Substitutions in a nanobody against a Synechococcales nucleotidyltransferase domain

A lone tryptophan stands out among the leucines, prolines and arginines of one surface on a nucleotidyltransferase domain-containing protein from Synechococcales. That surface is the site for our binder, a nanobody.

Target sequence: MPVRSLTQSVLRWPSPEQVLAEAQAWALEQRSRHPSLLQVGVFGSYGRGTAAVGSDLDLLLIDAAATGPQHLRLRQWPLEQLPLSCDALVLTPAEYHDLLASGSRMALELQRDLRWFGPTALRPPGDAPR

Starting nanobody: QVQLVESGGGLVQAGGSLRLSCAASGFPYPPLVLAWYRQAPGKEREWVAAININTGGTKYADSVKGRFTISRDNAKNTVYLQMNSLKPEDTAVYYCYVFEGGEYWGQGTQVTVSA

The two are predicted to dock like this:
């Protein structure tokens, strides 16, 4: 066992594969409890496959019932159950569509990085006909 | 090819009932959640209801709670929307919707509720 010169949390940083598996399980559980949660995806370094020690988990939740500002939306979801600090964005399908069409920096990042959790594995965003 | 096909729309007087159907086909595995949306003239599409295909759990928009019931027949890959106590405000094109790796919309079915 190595001598610890860092905080215990840094020395026990979970593998990206473990983080993604736990996030997928969390997502399936939330979708089971809340039928308005249509999908959950990961973006950022975990979506790109470049996550390292210290990387945050970036999640996108597509919630058909979402209303109000982000800070109130985020309170509905038990993000503390996730294995890492999580930055989450909660959008309706319409808000997600508008974001992607905006050409914003976030839209470009999502188009590059976003992967949807499926029942068994990450999936790329689907190709919709035009 | 993925298809969502709605049926059951029509013209009905206020206080009446209709049942919409959505048949899903062509998915590589059954979608986990199917939702209904509607779009009234001059308005944006709004969410109406959703059902988890595996658990049967349901959720409704406040505007339809107590009047609309979403249900499933997994043997037929079909989801239903029973609409009771219809109001003129329920007049819209009704769409079924799946978000599984991407967005999938049906063609829509018109519901018109006359006074």

All structures and binding outcomes here come from computer prediction, not measurement. Numbering runs sequentially along each chain, without an antibody scheme. Each candidate is built on the best design so far and compared with it.

We begin with Y97D in the binder's CDR3, where the tyrosine rests against target L38 and P93. Upon this substitution, the complex is predicted to form far less readily. The aspartate only grazes L38, and binder N52 loses its hydrogen bond to the backbone of target R31. A short, charged side chain is probably a poor cover for two nonpolar residues. We keep the starting design.

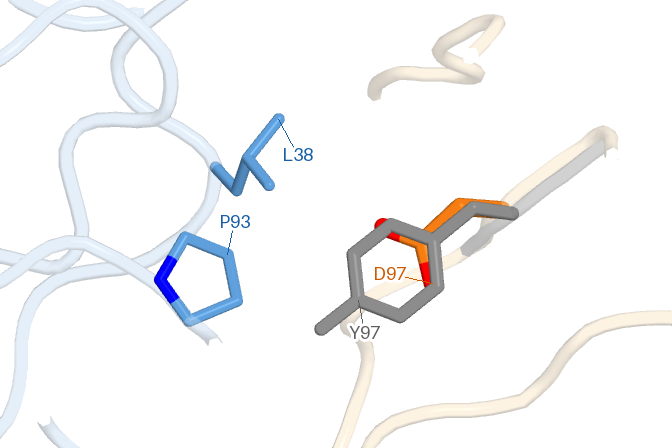
Y97D beside target L38 and P93, with the old side chain gray, the new one orange and target residues blue. Here and below, any dashes link polar atoms that lie close in one sampled model; only those that persist from model to model count as bonds in the text.

The next candidate pairs G57Q in CDR2 with E103N in CDR3. G57 just brushes target P35, and E103 lies lightly against target P93 and H97. One would expect this variant to bind more weakly. Q57 packs against P35 and N103 reaches target P129 and the backbone of R130, but the N52 bond is lost. The new contacts apparently fail to compensate, and neither substitution is kept.

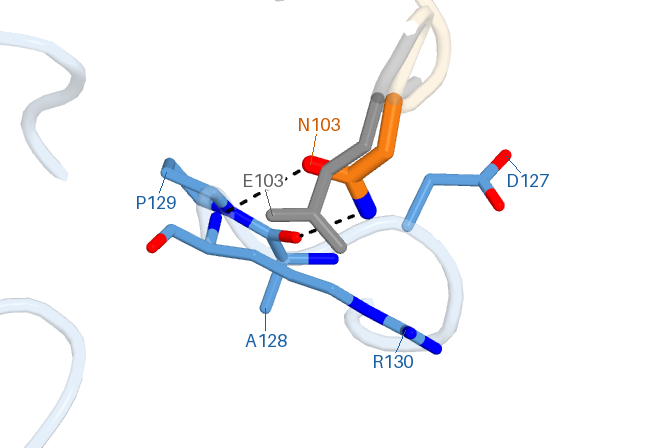
E103N near target D127, A128, P129 and R130, with the old binder laid onto the new pose.

Now take L32Y with F99W. In CDR1, L32 leans on target R31, while F99 in CDR3 nestles among target L38, Q39, I62, Y96 and W116. The computed outcome is a greatly destabilized complex, with no reliable placement for the nanobody. Both replacements are bulkier, so crowding is plausible, though either could be responsible. The starting design stays.

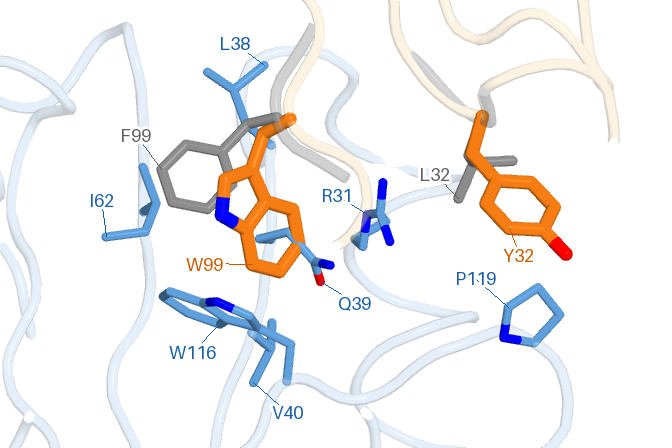
F99W and L32Y, laid onto the earlier pose, among target R31, L38, Q39, V40, I62, W116 and P119.

L32M changes the same R31 contact, together with A50T in CDR2, where the alanine touches target P35. The pair is predicted to weaken binding. The nanobody docks differently, with M32 against target E17 and A21 and T50 against A25. The original fit may have been disturbed, and we set the pair aside.

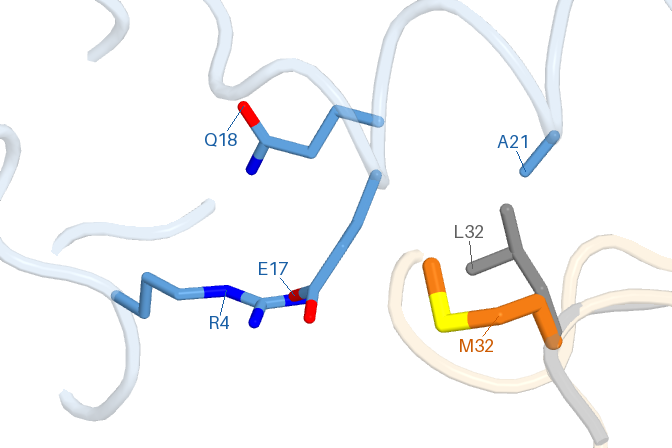
L32M near target R4, E17, Q18 and A21, with the old binder laid onto the new pose.

N52L replaces the CDR2 asparagine that bonds to the backbone of target R31, and G102A replaces a CDR3 glycine that skims target G126. With both, the modelled complex forms about as readily. The pose shifts, and neither new residue holds a steady contact. The contacts do not explain the even result, and the starting design remains our reference.

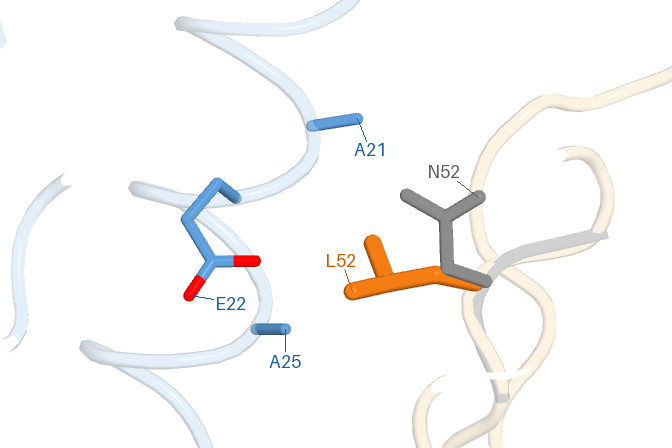
N52L near target A21, E22 and A25, with the old binder laid onto the new pose.

A50N, on its own, alters the small side chain against target P35. We would expect this variant to bind much more weakly. N50 hydrogen-bonds to the P35 backbone and packs against P35 and S36, but the binder's framework residue W47 loses touch with S36. A larger residue here may displace its neighbor, so an added hydrogen bond need not be a net gain. Alanine stays.

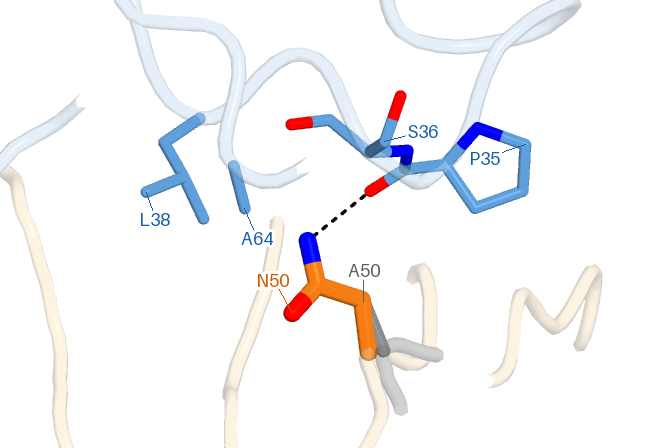
A50N beside target P35, S36, L38 and A64.

F99E changes only the ring that sits among target L38, Q39, I62, Y96 and W116. The predicted result is a severely destabilized complex, and no dependable pose emerges. Burying a carboxylate in this mostly hydrophobic pocket would strip away its water with little in return. We retain phenylalanine.

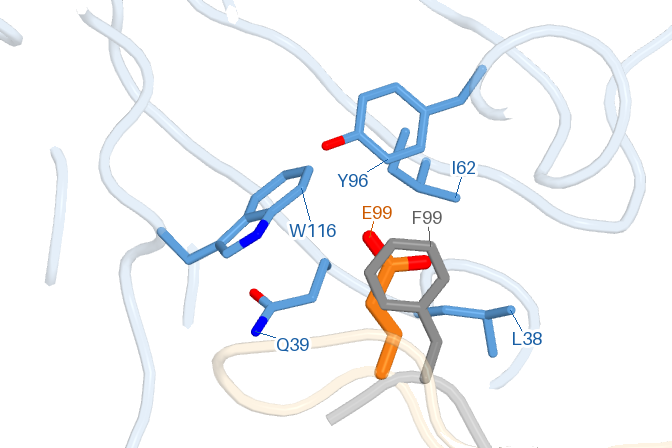
F99E with target L38, Q39, I62, Y96 and W116.

G57I and G101D replace two glycines, one at the edge of target P35 and one in CDR3 that shares a backbone hydrogen bond with target G126. Together they improve predicted binding. I57 packs against P35, D101 keeps the G126 bond and adds a backbone hydrogen bond with target W116, and binder E100 gains one with target Q39. Nonpolar cover for the proline and a better anchored CDR3 could both contribute. This becomes the best design so far.

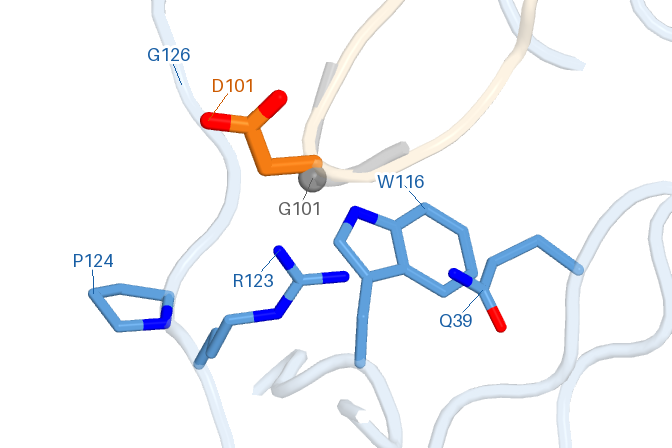
G101D among target Q39, W116, R123, P124 and G126.

Y97S and F99V change the tyrosine on target L38 and P93 and the phenylalanine in the W116 pocket. In the prediction, the complex forms far less readily, and the nanobody finds no convincing position. Shrinking both rings probably removes too much nonpolar surface. Neither substitution is carried forward.

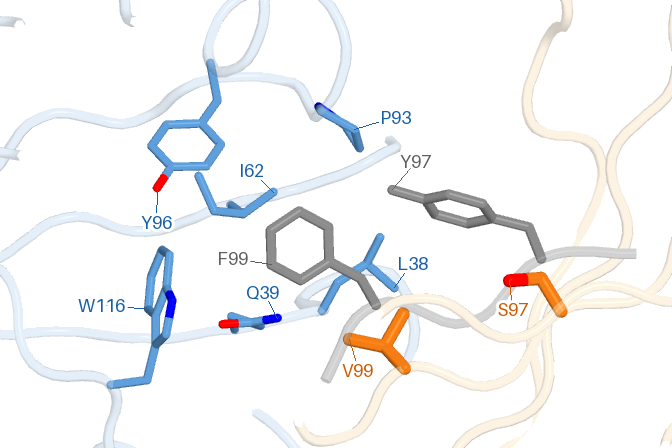
F99V and Y97S with target L38, Q39, I62, P93, Y96 and W116.

In CDR1, V33N replaces a valine that lies against target P35. This variant would be expected to bind more tightly. N33 still packs on the proline and now hydrogen-bonds to the backbone of target R31, P35 and L37. An amide can both donate and accept hydrogen bonds, which likely suits the exposed backbone of this loop. V33N joins G57I and G101D in the best design so far.

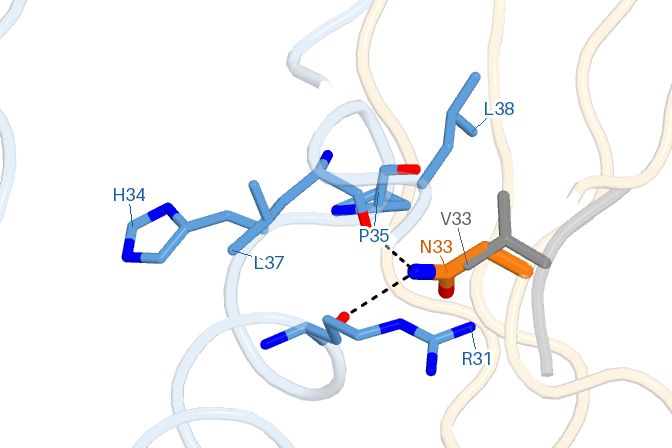
V33N beside target R31, H34, P35, L37 and L38.

Next come I57F, at the contact with target P35, and F99M, where the ring now touches target Q39, I62, Y96 and W116. The computed stability of the complex is essentially unchanged. F57 covers target R33 as well as P35, and M99 touches the same four pocket residues plus L38. Flexible, nonpolar methionine seems able to stand in for the ring, though F57 could be masking a cost. We adopt neither.

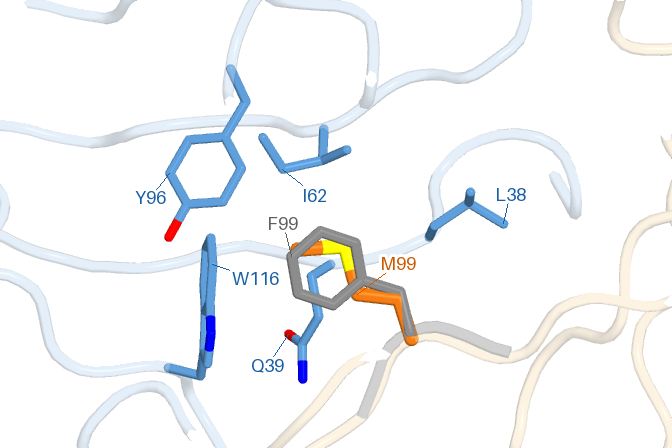
F99M among target L38, Q39, I62, Y96 and W116.

A50M and E100Y alter the alanine on target P35 and the CDR3 glutamate that forms a salt bridge with target R31 and a backbone bond with Q39. They weaken modelled binding. M50 spreads across target P35, S36 and A64, while W47 again loses S36 and N33 loses its bonds to the R31 and L37 backbone. Y100 keeps the Q39 bond but cannot form the salt bridge. Crowding, the missing charge or both may outweigh a few hydrogen bonds gained nearby, and the pair is dropped.

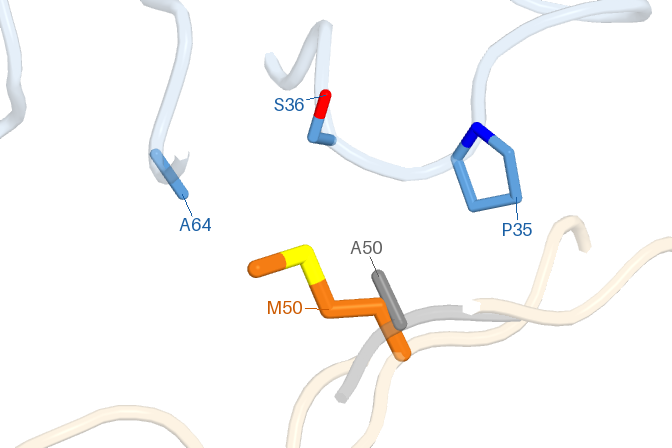
A50M beside target P35, S36 and A64.

Y29I replaces the CDR1 tyrosine resting on target P119, and F99K replaces the ring in the W116 pocket. Upon these substitutions, the complex is predicted to form much less readily, without a trustworthy pose. As with glutamate, a charge in the pocket is the likely problem, although I29 may add to it. The best design so far stands.

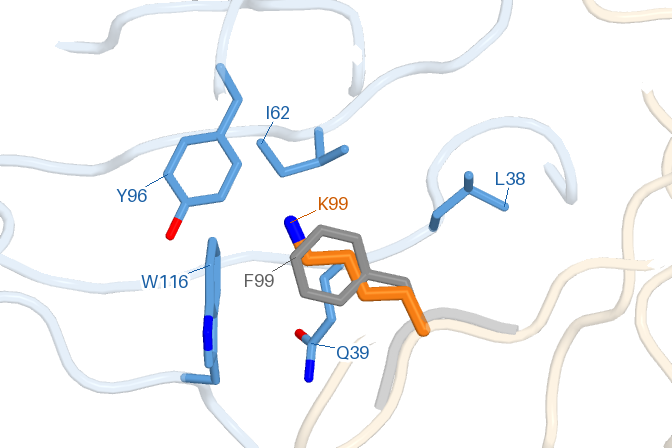
F99K, laid onto the earlier pose, with target L38, Q39, I62, Y96 and W116.

Y29F and L32R change the binder's contacts with target P119 and R31, respectively. One would expect this variant to bind about as tightly. F29 still rests on P119, which suggests the hydroxyl is dispensable. R32 packs against target L28 and R31, perhaps using its aliphatic stem as leucine would. With no clear gain, we keep Y29 and L32.

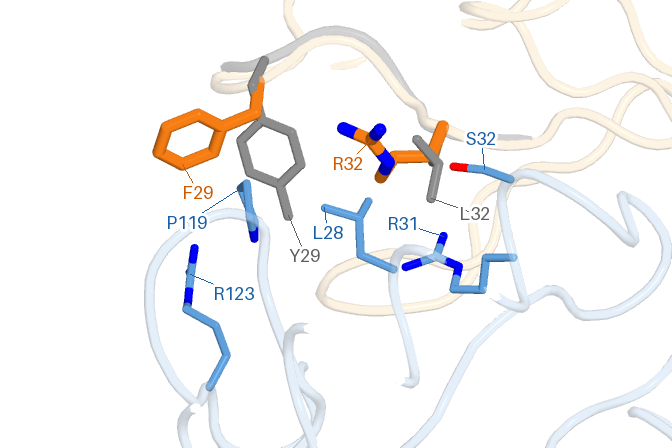
L32R and Y29F near target L28, R31, S32, P119 and R123.

A50V and Y97V place valine at the contact with target P35 and at the one with target L38 and P93. The predicted outcome is a less stable complex. V50 touches P35 and S36, but V97 makes no lasting contact, and F99 loses target I62, Y96 and W116. The tyrosine may help seat F99, though extra bulk at position 50 could also move it. The pair is not kept.

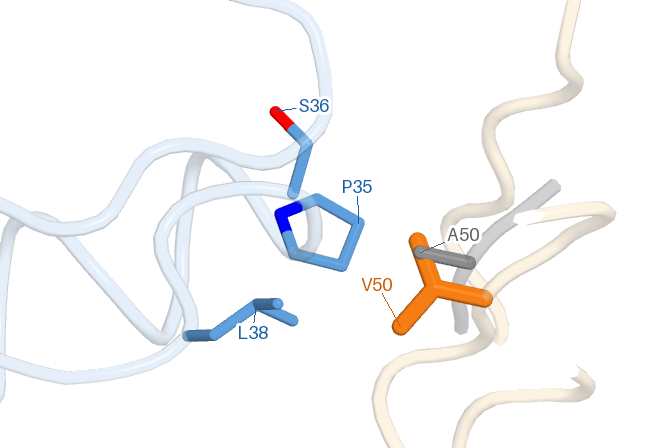
A50V beside target P35, S36 and L38.

The best design overall carries V33N, G57I and G101D. It is predicted to bind far better than the start, with a confidently modelled interface, although D101's contacts do not persist in the final model.

Final nanobody: QVQLVESGGGLVQAGGSLRLSCAASGFPYPPLNLAWYRQAPGKEREWVAAININTGITKYADSVKGRFTISRDNAKNTVYLQMNSLKPEDTAVYYCYVFEDGEYWGQGTQVTVSA

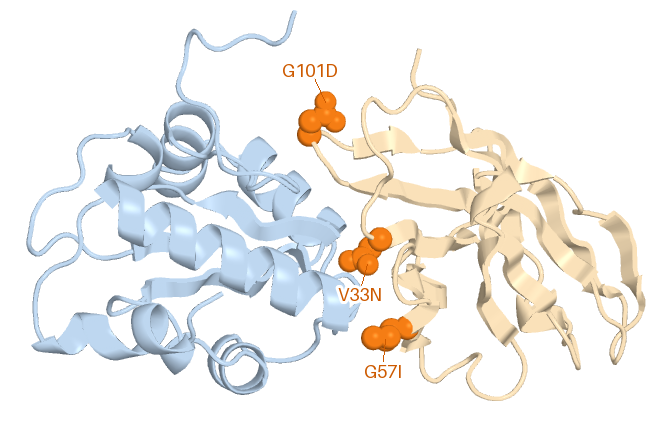
The final complex, with the target pale blue, the binder pale orange and side chains that differ from the start as orange spheres.

The predictions favor a binder that covers the target's hydrophobic patch with two large side chains: tyrosine at binder position 97 against L38 and P93, and phenylalanine, or possibly methionine, at 99 in the W116 pocket. They disfavor acidic residues at both, and every candidate with a small residue at either, or with lysine or tryptophan at 99, also fares worse, though always alongside another substitution.

Around the target's P35 loop, they favor asparagine at binder position 33 to bond with the backbone, a nonpolar side chain at 57 to cover the proline, and alanine at 50, where anything larger is best avoided. The favored design also retains W47 against target S36, A64 and A65, an aromatic ring at 29 on target P119, and E100 paired with target R31.